# Substitutions in a minibinder against bacterial shikimate kinase

Target, bacterial shikimate kinase: MRKPLLLVLVGLPGSGKTTVGRQLARRLAIPFVDSDHAIENRLGCSVREYFEREGEARFRDIESEVLDDLSQHHTGVLSTGGGSVLRPENRQRLRERGRVFYLRSSPEEVFRRLRYDQNRPLLQVADPMARLRDLFESRDPVYREAAHYVIETNRPSVSTLVNMIMRQLEQMGELPSSHKTQATQSMNARP

Starting binder, 63 residues: GLSIEEELYRRLERIYRRNRGKSKQALADEAWRYFGRVSDLYGEKFLEAFSIFFRLLMEFLRR

Modelled complex:
């Protein structure tokens, strides 16, 4: 018997994981959870407040515990924080327990959305594009390792991204279809 | 609770004080290291947070 569906979205902050995840969950009529929201519910405060008060290591420990729990017990769509897959055990659990989609946004695409002022002399010192590129380069291999599938977000609409994910799930037989199973079994049964 | 701008301003002010007498590049480098650690926590508000942080950093660099 196949396990209930757990669909996990990973990717950089700003890649659209939560928005795409909510719409995907609606289209499939399954629950949606944002892992940061689940962490906040457990903590009784915002993730930013906890991180500043208790430090990164304590936050990452709580994050790992919540992801372990959600990946074991949640069926539906799970959107993850951008740093949640930095620990190998989180990547392994998500891969083993669900289907992981990496929403891959290039740093150039993210930067274009920012729309900032023309204060040119200090841009060389502050260099926001270099920082986005550094983030992408450090994270892209980790997200690829965590993911079963990579979805390039090259400015498609949320609806288009959801359709791409659903098409991938259909190609793998992850969506319910009693008719397809019968046809395959008949073909394989011929002596 | 503090707004995103108030949170980021307080942190940048601390970073600025720690970098008094150092180069503008040293200030920017530490500021971006801080933001790199917390940027994942903004979720759907990441673009807003990044824009605010960048604007505030530019203000501190002008001092």
């Amino acid at each position: 018997m196949r396990k209930p569906l757990l669909l996990v979205l990973v990717g950089l902050p700003g890649s659209g994981k939560t928005t795409v995840g909510r719409q995907l969950a609606r289209r499939l009529a399954i629950p949606f959870v944002d892992s940061d929201h689940a962490i906040e519910n457990r903590l009784g405060c915002s993730v930013r407040e906890y991180f500043e008060r208790e430090g990164e290591a304590r936050f990452r420990d709580i994050e790992s515990e919540v992801l372990d729990d959600l990946s074991q017990h949640h069926t539906g769509v799970l959107s993850t924080g951008g740093g949640s897959v930095l620990r190998p055990e989180n990547r392994q659990r998500l891969r083993e327990r669900g289907r992981v989609f990496y929403l891959r946004s290039s740093p150039e695409e993210v930067f274009r959305r920012l729309r900032y002022d023309q204060n040119r002399p200090l841009l060389q010192v502050a260099d926001p594009m270099a920082r986005l590129r550094d983030l992408f380069e450090s994270r892209d291999p980790v997200y690829r390792e965590a993911a079963h599938y990579v979805i390039e977000t090259n400015r498609p609409s949320v609806s288009t991204l959801v359709n791409m994910i659903m098409r991938q799930l259909e190609q793998m037989g992850e969506l319910p279809s009693s008719h397809k199973t019968q046809a395959t079994q008949s073909m394989n049964a011929r002596p | 609770g503090l707004s995103i701008e108030e949170e980021l301003y307080r942190r940048l002010e601390r970073i600025y004080r720690r970098n008094r007498g150092k180069s503008k590049q040293a200030l920017a480098d530490e500021a971006w290291r801080y933001f790199g650690r917390v940027s994942d926590l903004y979720g759907e508000k990441f673009l807003e947070a990044f824009s605010i942080f960048f604007r505030l950093l530019m203000e501190f660099l002008r001092r």

The site combined the target's loops at Leu12–Gly14 and Gly82–Gly83, a helical patch from Val47 to Arg60, and a stretch from Val110 to Arg139 rich in leucine and arginine. The binder met it mainly with its second and third helices. All structures and binding effects described here were computed, and none is an experimental finding.

## Design 1: Glu7→Asn, Ala28→Glu, Phe54→Tyr

These three substitutions ranked lower than the starting binder, which remained the running best. In helix 3, Phe54 had rested against the target's Tyr116, Leu123, Ala126 and Pro128. Tyrosine kept only Pro128, perhaps because its hydroxyl suited this largely nonpolar patch poorly.

In helix 2, Glu28 gave up alanine's packing on target Val125 for a salt bridge to Arg131. In helix 1, Asn7 exchanged a salt bridge with target Arg48 for a hydrogen bond to Glu52. The binder also lost hydrogen bonds to the target backbone at Val125 and Ala126, so the cost could not be assigned to one change.

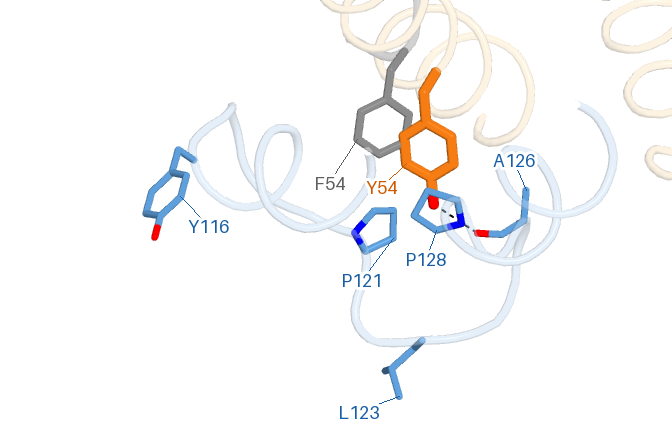
Phe54→Tyr near target Tyr116, Leu123, Ala126 and Pro128, with the old side chain gray, the new one orange and the target's residues blue. Each close-up shows one of several predicted models, with close polar atoms joined by dashes; some don't hold up in repeat predictions, and the text doesn't count them.

## Design 2: Asp40→Lys

Asp40→Lys produced a large predicted loss and was dropped. The helix 2 aspartate had formed salt bridges with target Arg60 and Arg139, lain against Gly82 and Gly83, and hydrogen-bonded to the Gly83 backbone. With lysine, the binder could not be placed reliably. A long, positive side chain between arginines would plausibly be both crowded and repelled.

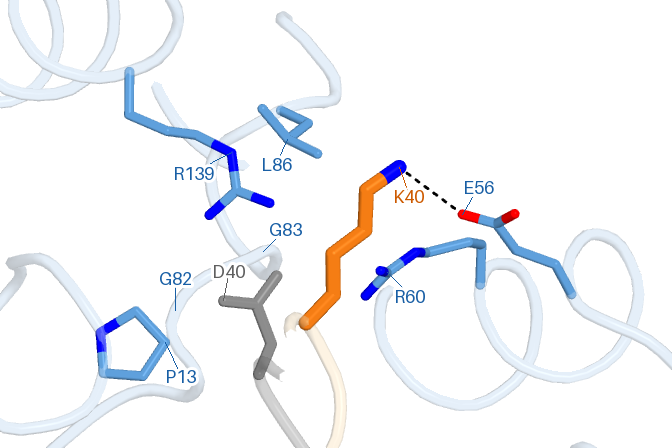
Asp40→Lys with target Arg60, Gly82, Gly83 and Arg139.

## Design 3: Tyr42→Trp

Tyr42→Trp left the ranking about level, and the starting binder stayed. Both rings lay against target Arg48 from the end of helix 2. An aromatic face can cover the flat or aliphatic parts of arginine, and the larger ring found no further partner.

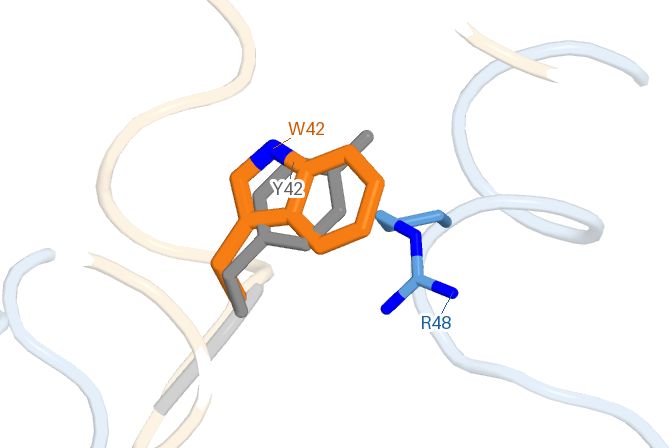
Tyr42→Trp beside target Arg48.

## Design 4: Leu27→Phe, Gly36→Leu, Leu47→Ile

This combination was expected to enhance affinity and became the running best. Position 27 in helix 2 had no consistent target contact with either residue. Gly36 had grazed target Arg139, whereas leucine brushed Arg131 and Leu135. In helix 3, Ile47 kept leucine's contacts with target Arg113 and Leu114.

Elsewhere, binder Gln25 and Leu57 gained packing on target Val125 and Ala126, while Phe46 left target Leu132 and Glu44 lost a hydrogen bond to the target's Thr19 backbone. These contacts offered no clear explanation. Replacing glycine may have steadied helix 2, but that substitution was not tested alone.

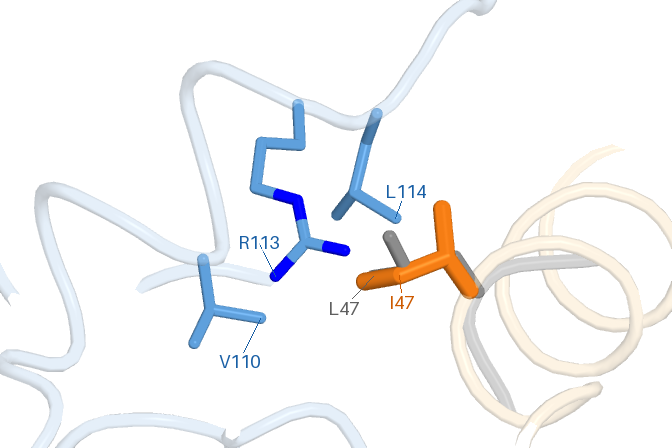
Leu47→Ile near target Val110, Arg113 and Leu114.

## Design 5: Asp40→Ser, Gly43→Gln, Phe50→Trp

The set underperformed the running best in silico and was not kept. Ser40 still touched target Gly82 but lacked the arginine salt bridges and the Gly83 hydrogen bond. In the loop after helix 2, Gly43 had only skimmed target Gly14; glutamine made a backbone hydrogen bond with it and also bonded to Lys17. In helix 3, Trp50 retained phenylalanine's target partners, Leu114, Pro128 and Leu132. The new loop bonds may have been too little to offset the missing carboxylate.

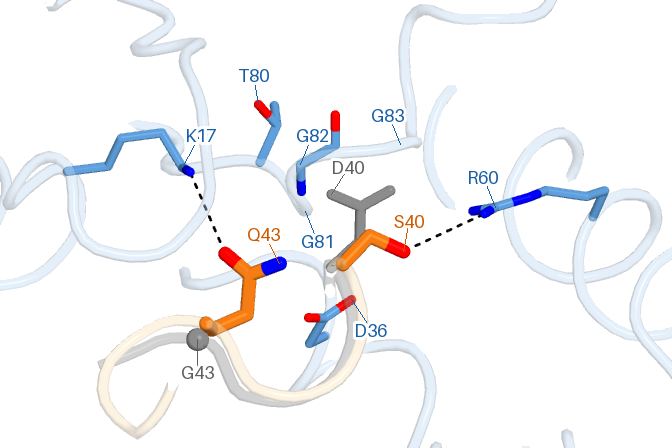
Asp40→Ser and Gly43→Gln near target Lys17, Arg60, Gly82 and Gly83.

## Design 6: Ser39→Asn, Phe50→Tyr, Ser51→Glu

Together these ranked far lower, leaving design 4 in place. In helix 2, Asn39 remained at the fringe of target Pro13 and Leu135 and also brushed Arg139. Tyr50 kept the ring's packing and added a hydrogen bond to the target's Pro128 backbone. Next to it, Glu51 pressed on target Leu114, which serine had scarcely reached.

Binder Arg62 left target Leu122, but the contacts did not account for so large a drop. One possibility was the cost of stripping water from polar groups beside nonpolar residues.

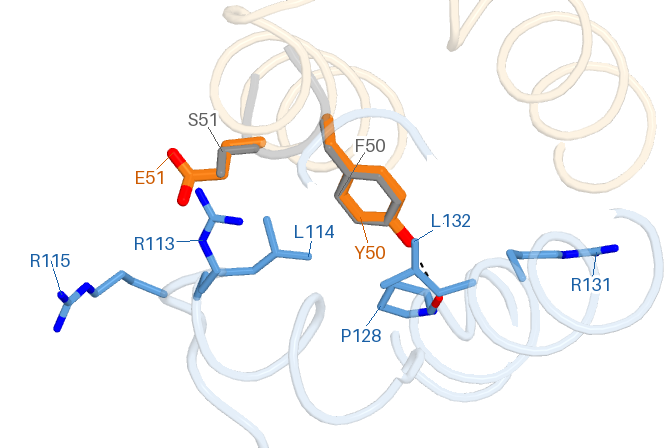
Phe50→Tyr and Ser51→Glu near target Leu114, Arg115, Pro128 and Leu132.

## Design 7: Asp29→Ile, Arg37→Tyr, Asp40→Asn

A large predicted loss followed these helix 2 substitutions, and they were discarded. In the running best, Asp29 paired with target Arg131, Arg37 lay on target Phe51 and Glu56, and Asp40 bridged target Arg60 and Arg139. The variant had no dependable docked position. Asparagine has nearly the shape of aspartate without its charge, making position 40 a likely contributor, though either accompanying change could have mattered.

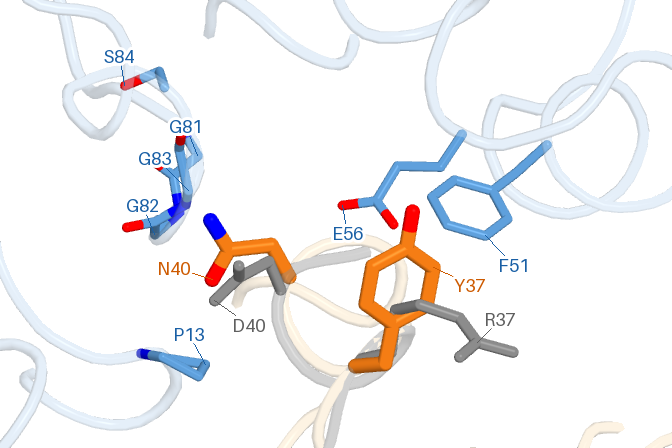
Asp40→Asn and Arg37→Tyr, with the variant laid onto the earlier design's pose, near target Phe51, Glu56, Gly82 and Gly83.

## Design 8: Phe50→Met, Leu57→Val, Arg62→Ser

These helix 3 substitutions made little predicted difference and were not adopted. Met50 held target Leu114 and Leu132 but let go of Pro128. The shorter Val57 and Ser62 largely withdrew from target Ala126 and Leu122, respectively. Meanwhile, binder Leu36 settled on target Leu135, and Ser51 gained packing and a hydrogen bond to the backbone at target Arg115. Gains and losses may have cancelled, and position 50 did not appear to require a ring.

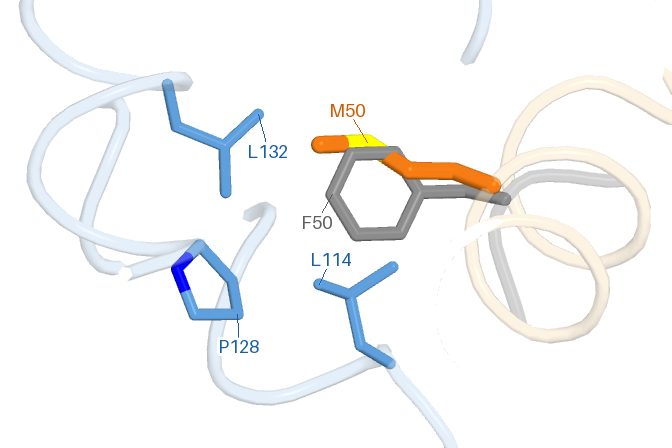
Phe50→Met with target Leu114, Pro128 and Leu132.

## Design 9: Asp29→Tyr, Val38→Ile, Leu57→Asn

This design was expected to reduce affinity, so the running best stood. Tyr29 lost the salt bridge to target Arg131 and found no stable replacement. In helix 2, Ile38 sat on target Phe51 just as valine had. The polar Asn57 hardly reached target Ala126, and binder Gln25 lost its hydrogen bond to the target's Val125 backbone. Losing a charge pair along with nonpolar packing offered a plausible explanation.

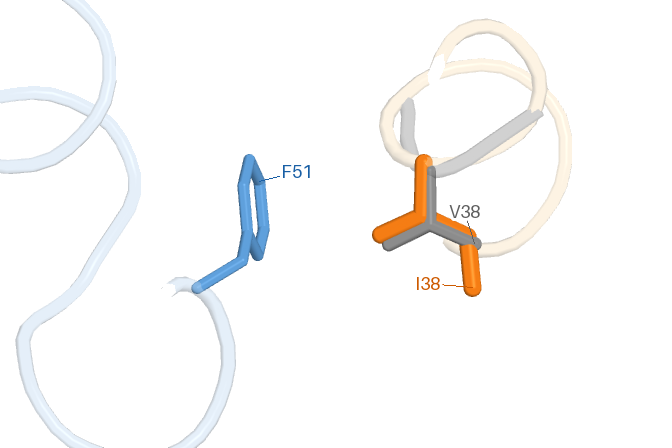
Val38→Ile beside target Phe51.

## Design 10: Arg37→Ile, Glu44→Gln, Arg62→His

The three changes ranked lower and were set aside. Ile37 kept arginine's contacts with target Phe51 and Glu56 and added Phe59, but offered no positive charge to the glutamate. In the binder's loop, Gln44 traded packing on target Thr18 and a salt bridge with Arg22 for a hydrogen bond to Thr19. His62 came away from target Leu122.

Binder Gln25 and Ala28 also left target Val125. New packing by binder Tyr34, Leu36 and Val38 apparently did not compensate for these losses at the edges.

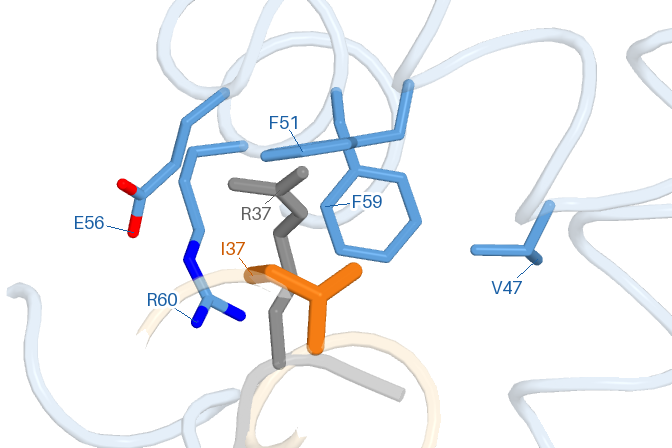
Arg37→Ile, with the old binder laid onto the new pose, near target Phe51, Glu56 and Phe59.

## Design 11: Asp40→Glu, Leu41→Val, Phe54→Asp

This variant underperformed by a wide margin in silico and was not carried forward. Glu40 preserved the salt bridges to target Arg60 and Arg139 and the Gly83 hydrogen bond. Its neighbour Val41 kept target Val47, Arg48 and Phe51 but no longer reached Phe59. Asp54 abandoned phenylalanine's whole patch for a salt bridge with target Arg120.

Lost hydrophobic packing was a likely cause. The longer Glu40 might also have fitted less well, but its effect could not be separated.

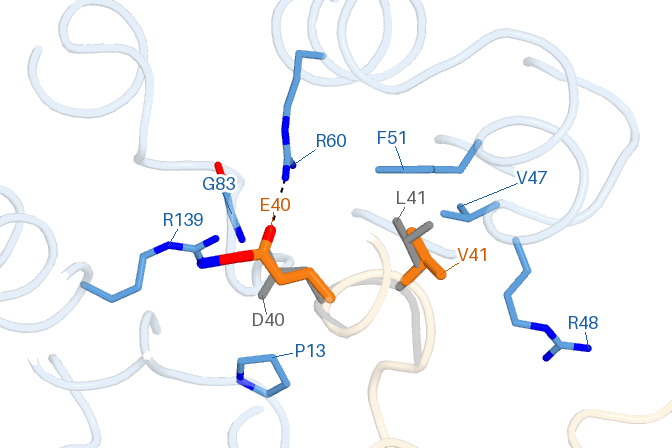
Asp40→Glu and Leu41→Val among target Val47, Arg48, Phe51, Arg60, Gly83 and Arg139.

## Design 12: Tyr42→Phe

Tyr42→Phe ranked about the same, and design 4 remained the running best. Phenylalanine covered target Arg48 as tyrosine and tryptophan had, suggesting that the hydroxyl contributed little.

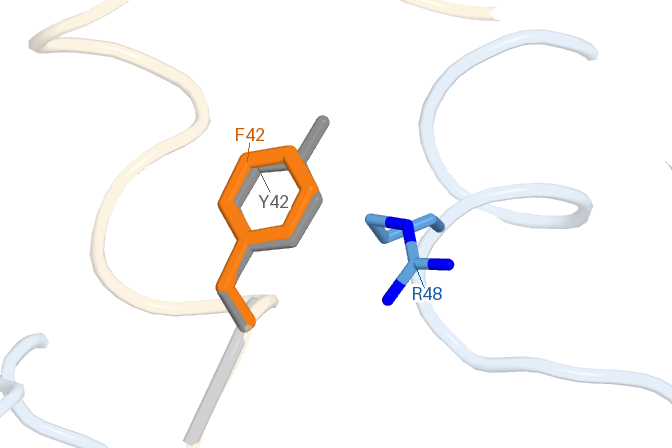
Tyr42→Phe beside target Arg48.

## Design 13: Ser39→Thr

Predicted affinity was essentially unchanged by Ser39→Thr, which was not retained. Like serine, threonine only grazed target Pro13 and Leu135. The added methyl group seemed too short to pack against them.

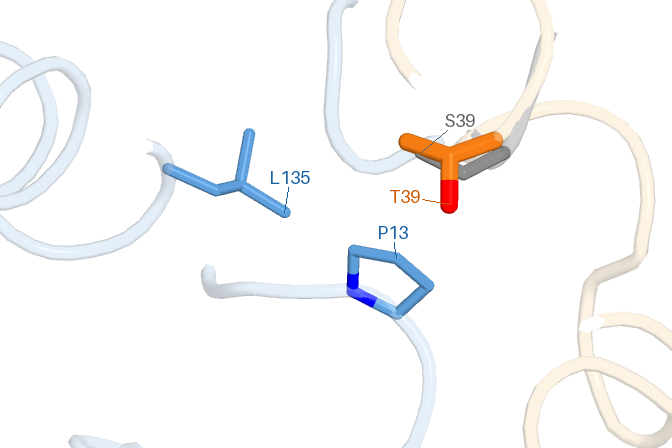
Ser39→Thr near target Pro13 and Leu135.

## Design 14: Leu8→Phe, Leu36→Asp, Ile47→Phe

These substitutions gave a predicted loss and were dropped. Position 8 in helix 1 had no lasting target contact before or after. Asp36 formed a salt bridge with target Arg131 in place of leucine's light contacts. Phe47 kept target Arg113 and reached Gly14 and Val110, but left Leu114. The ring may have been too bulky there, or aspartate, a weaker helix former than leucine, may have unsettled helix 2.

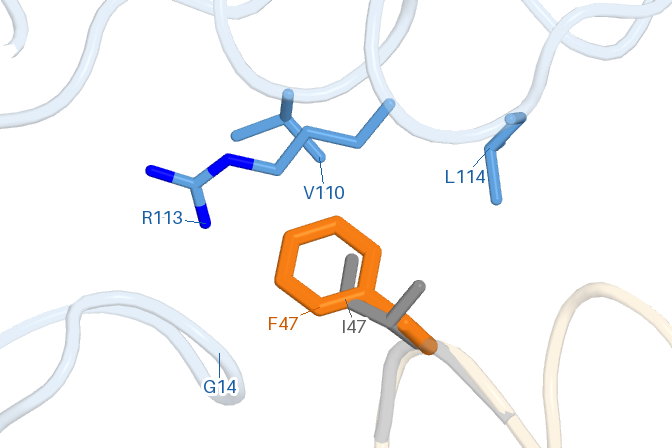
Ile47→Phe among target Gly14, Val110, Arg113 and Leu114.

## Design 15: Glu44→Ser, Ser51→Glu, Leu61→Phe

The trio ranked below the running best, which was kept. Ser44 lost glutamate's hold on target Thr18 and Arg22. Glu51 packed against target Leu114 and Arg115 and hydrogen-bonded to the Arg115 backbone. Near the end of helix 3, Phe61 touched target Val125 but not Leu122, whereas leucine had met both. Binder Gln25 and Ala28 also lost Val125, possibly because the larger ring displaced them.

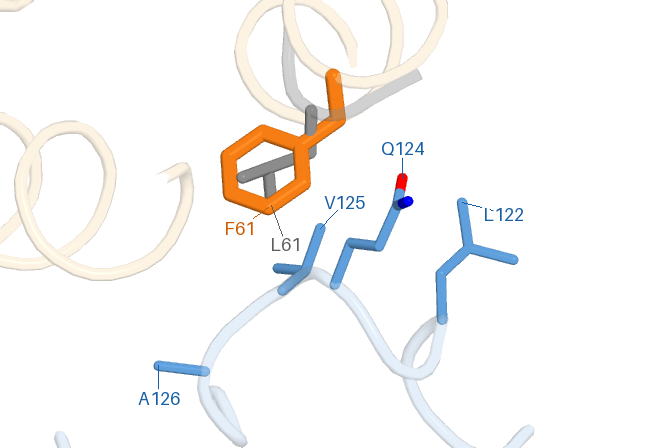
Leu61→Phe near target Leu122, Val125 and Ala126.

## Design 16: Ser39→Met, Tyr42→Phe, Phe50→Leu

This combination outperformed design 4 in silico and replaced it as the running best. Met39 packed against target Pro13 and Leu135, which serine, asparagine and threonine had only brushed. Phe42 stayed on target Arg48. Leu50 kept target Leu114 but released Pro128 and Leu132, and binder Asp40 lost its salt bridge with target Arg60.

Because Tyr42→Phe had been neutral alone, the gain probably came from position 39, position 50 or both. Methionine's nonpolar reach was the most visible improvement, though the smaller Leu50 may also have eased the fit.

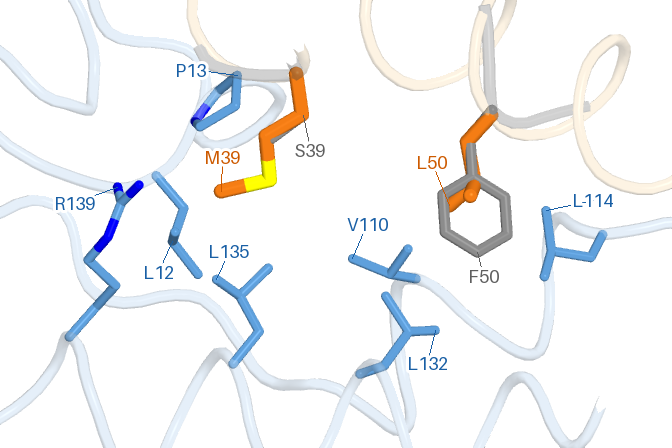
Phe50→Leu and Ser39→Met near target Pro13, Leu114, Leu132 and Leu135.

## Design 17: Ala28→Val

Ala28→Val brought a predicted gain over design 16 and was kept. Both residues rested on target Val125, but valine offered more nonpolar surface, whereas glutamate in design 1 had lost this contact. A closer hydrophobic fit was therefore a reasonable inference.

Other contacts shifted too. Binder Arg37 left target Phe51 and formed a salt bridge with Glu56, and Ser51 packed on target Arg115 and bonded to its backbone. Binder Trp32 lost its contacts with target Ala126 and Pro128.

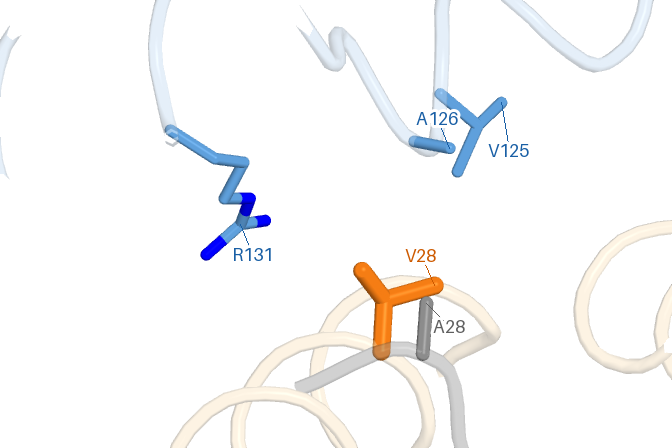
Ala28→Val near target Val125, Ala126 and Arg131.

## The resulting binder

Design 17 was the best overall, ranking far higher than the start with a confidently predicted interface. It carried Leu27→Phe, Ala28→Val, Gly36→Leu, Ser39→Met, Tyr42→Phe, Leu47→Ile and Phe50→Leu.

Final sequence: GLSIEEELYRRLERIYRRNRGKSKQAFVDEAWRYFLRVMDLFGEKFIEALSIFFRLLMEFLRR

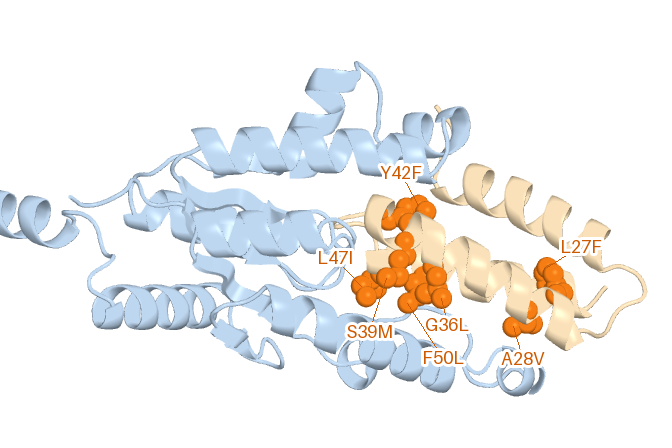
The whole final complex, with the target pale blue, the binder pale orange and the side chains that differ from the start as orange spheres.

## What this target wants from a binder

The predictions favored a charged anchor surrounded by hydrophobic packing. The anchor was binder Asp40, set against target Gly82, Gly83 and Arg139. Every design that replaced it ranked lower, although only lysine was tested alone. Beside it, binder Leu41 covered target Val47, Arg48, Phe51 and Phe59, and any of the three aromatic residues tried at binder position 42 served against Arg48.

Nonpolar side chains were favored at binder position 28, valine against target Val125, and less certainly at 39, methionine against target Pro13 and Leu135. Along helix 3, binder Phe46, Ile47, Leu50, Phe54, Leu57, Met58 and Leu61 covered target Pro13 and the stretch from Val110 to Pro128. Binder Glu7, Arg11, Asp29 and Arg37 supplied complementary charges to target Arg48, Glu52, Arg131 and Glu56, respectively.

The clearest thing to avoid was lysine at binder position 40. On the weaker evidence of combined substitutions, the predictions also disfavored polar groups at 54, larger rings at 50, phenylalanine at 47 or 61, glutamate at 51, and removing the acid at 29 or 44. Designs that gained a salt bridge while giving up nonpolar contact repeatedly ranked lower.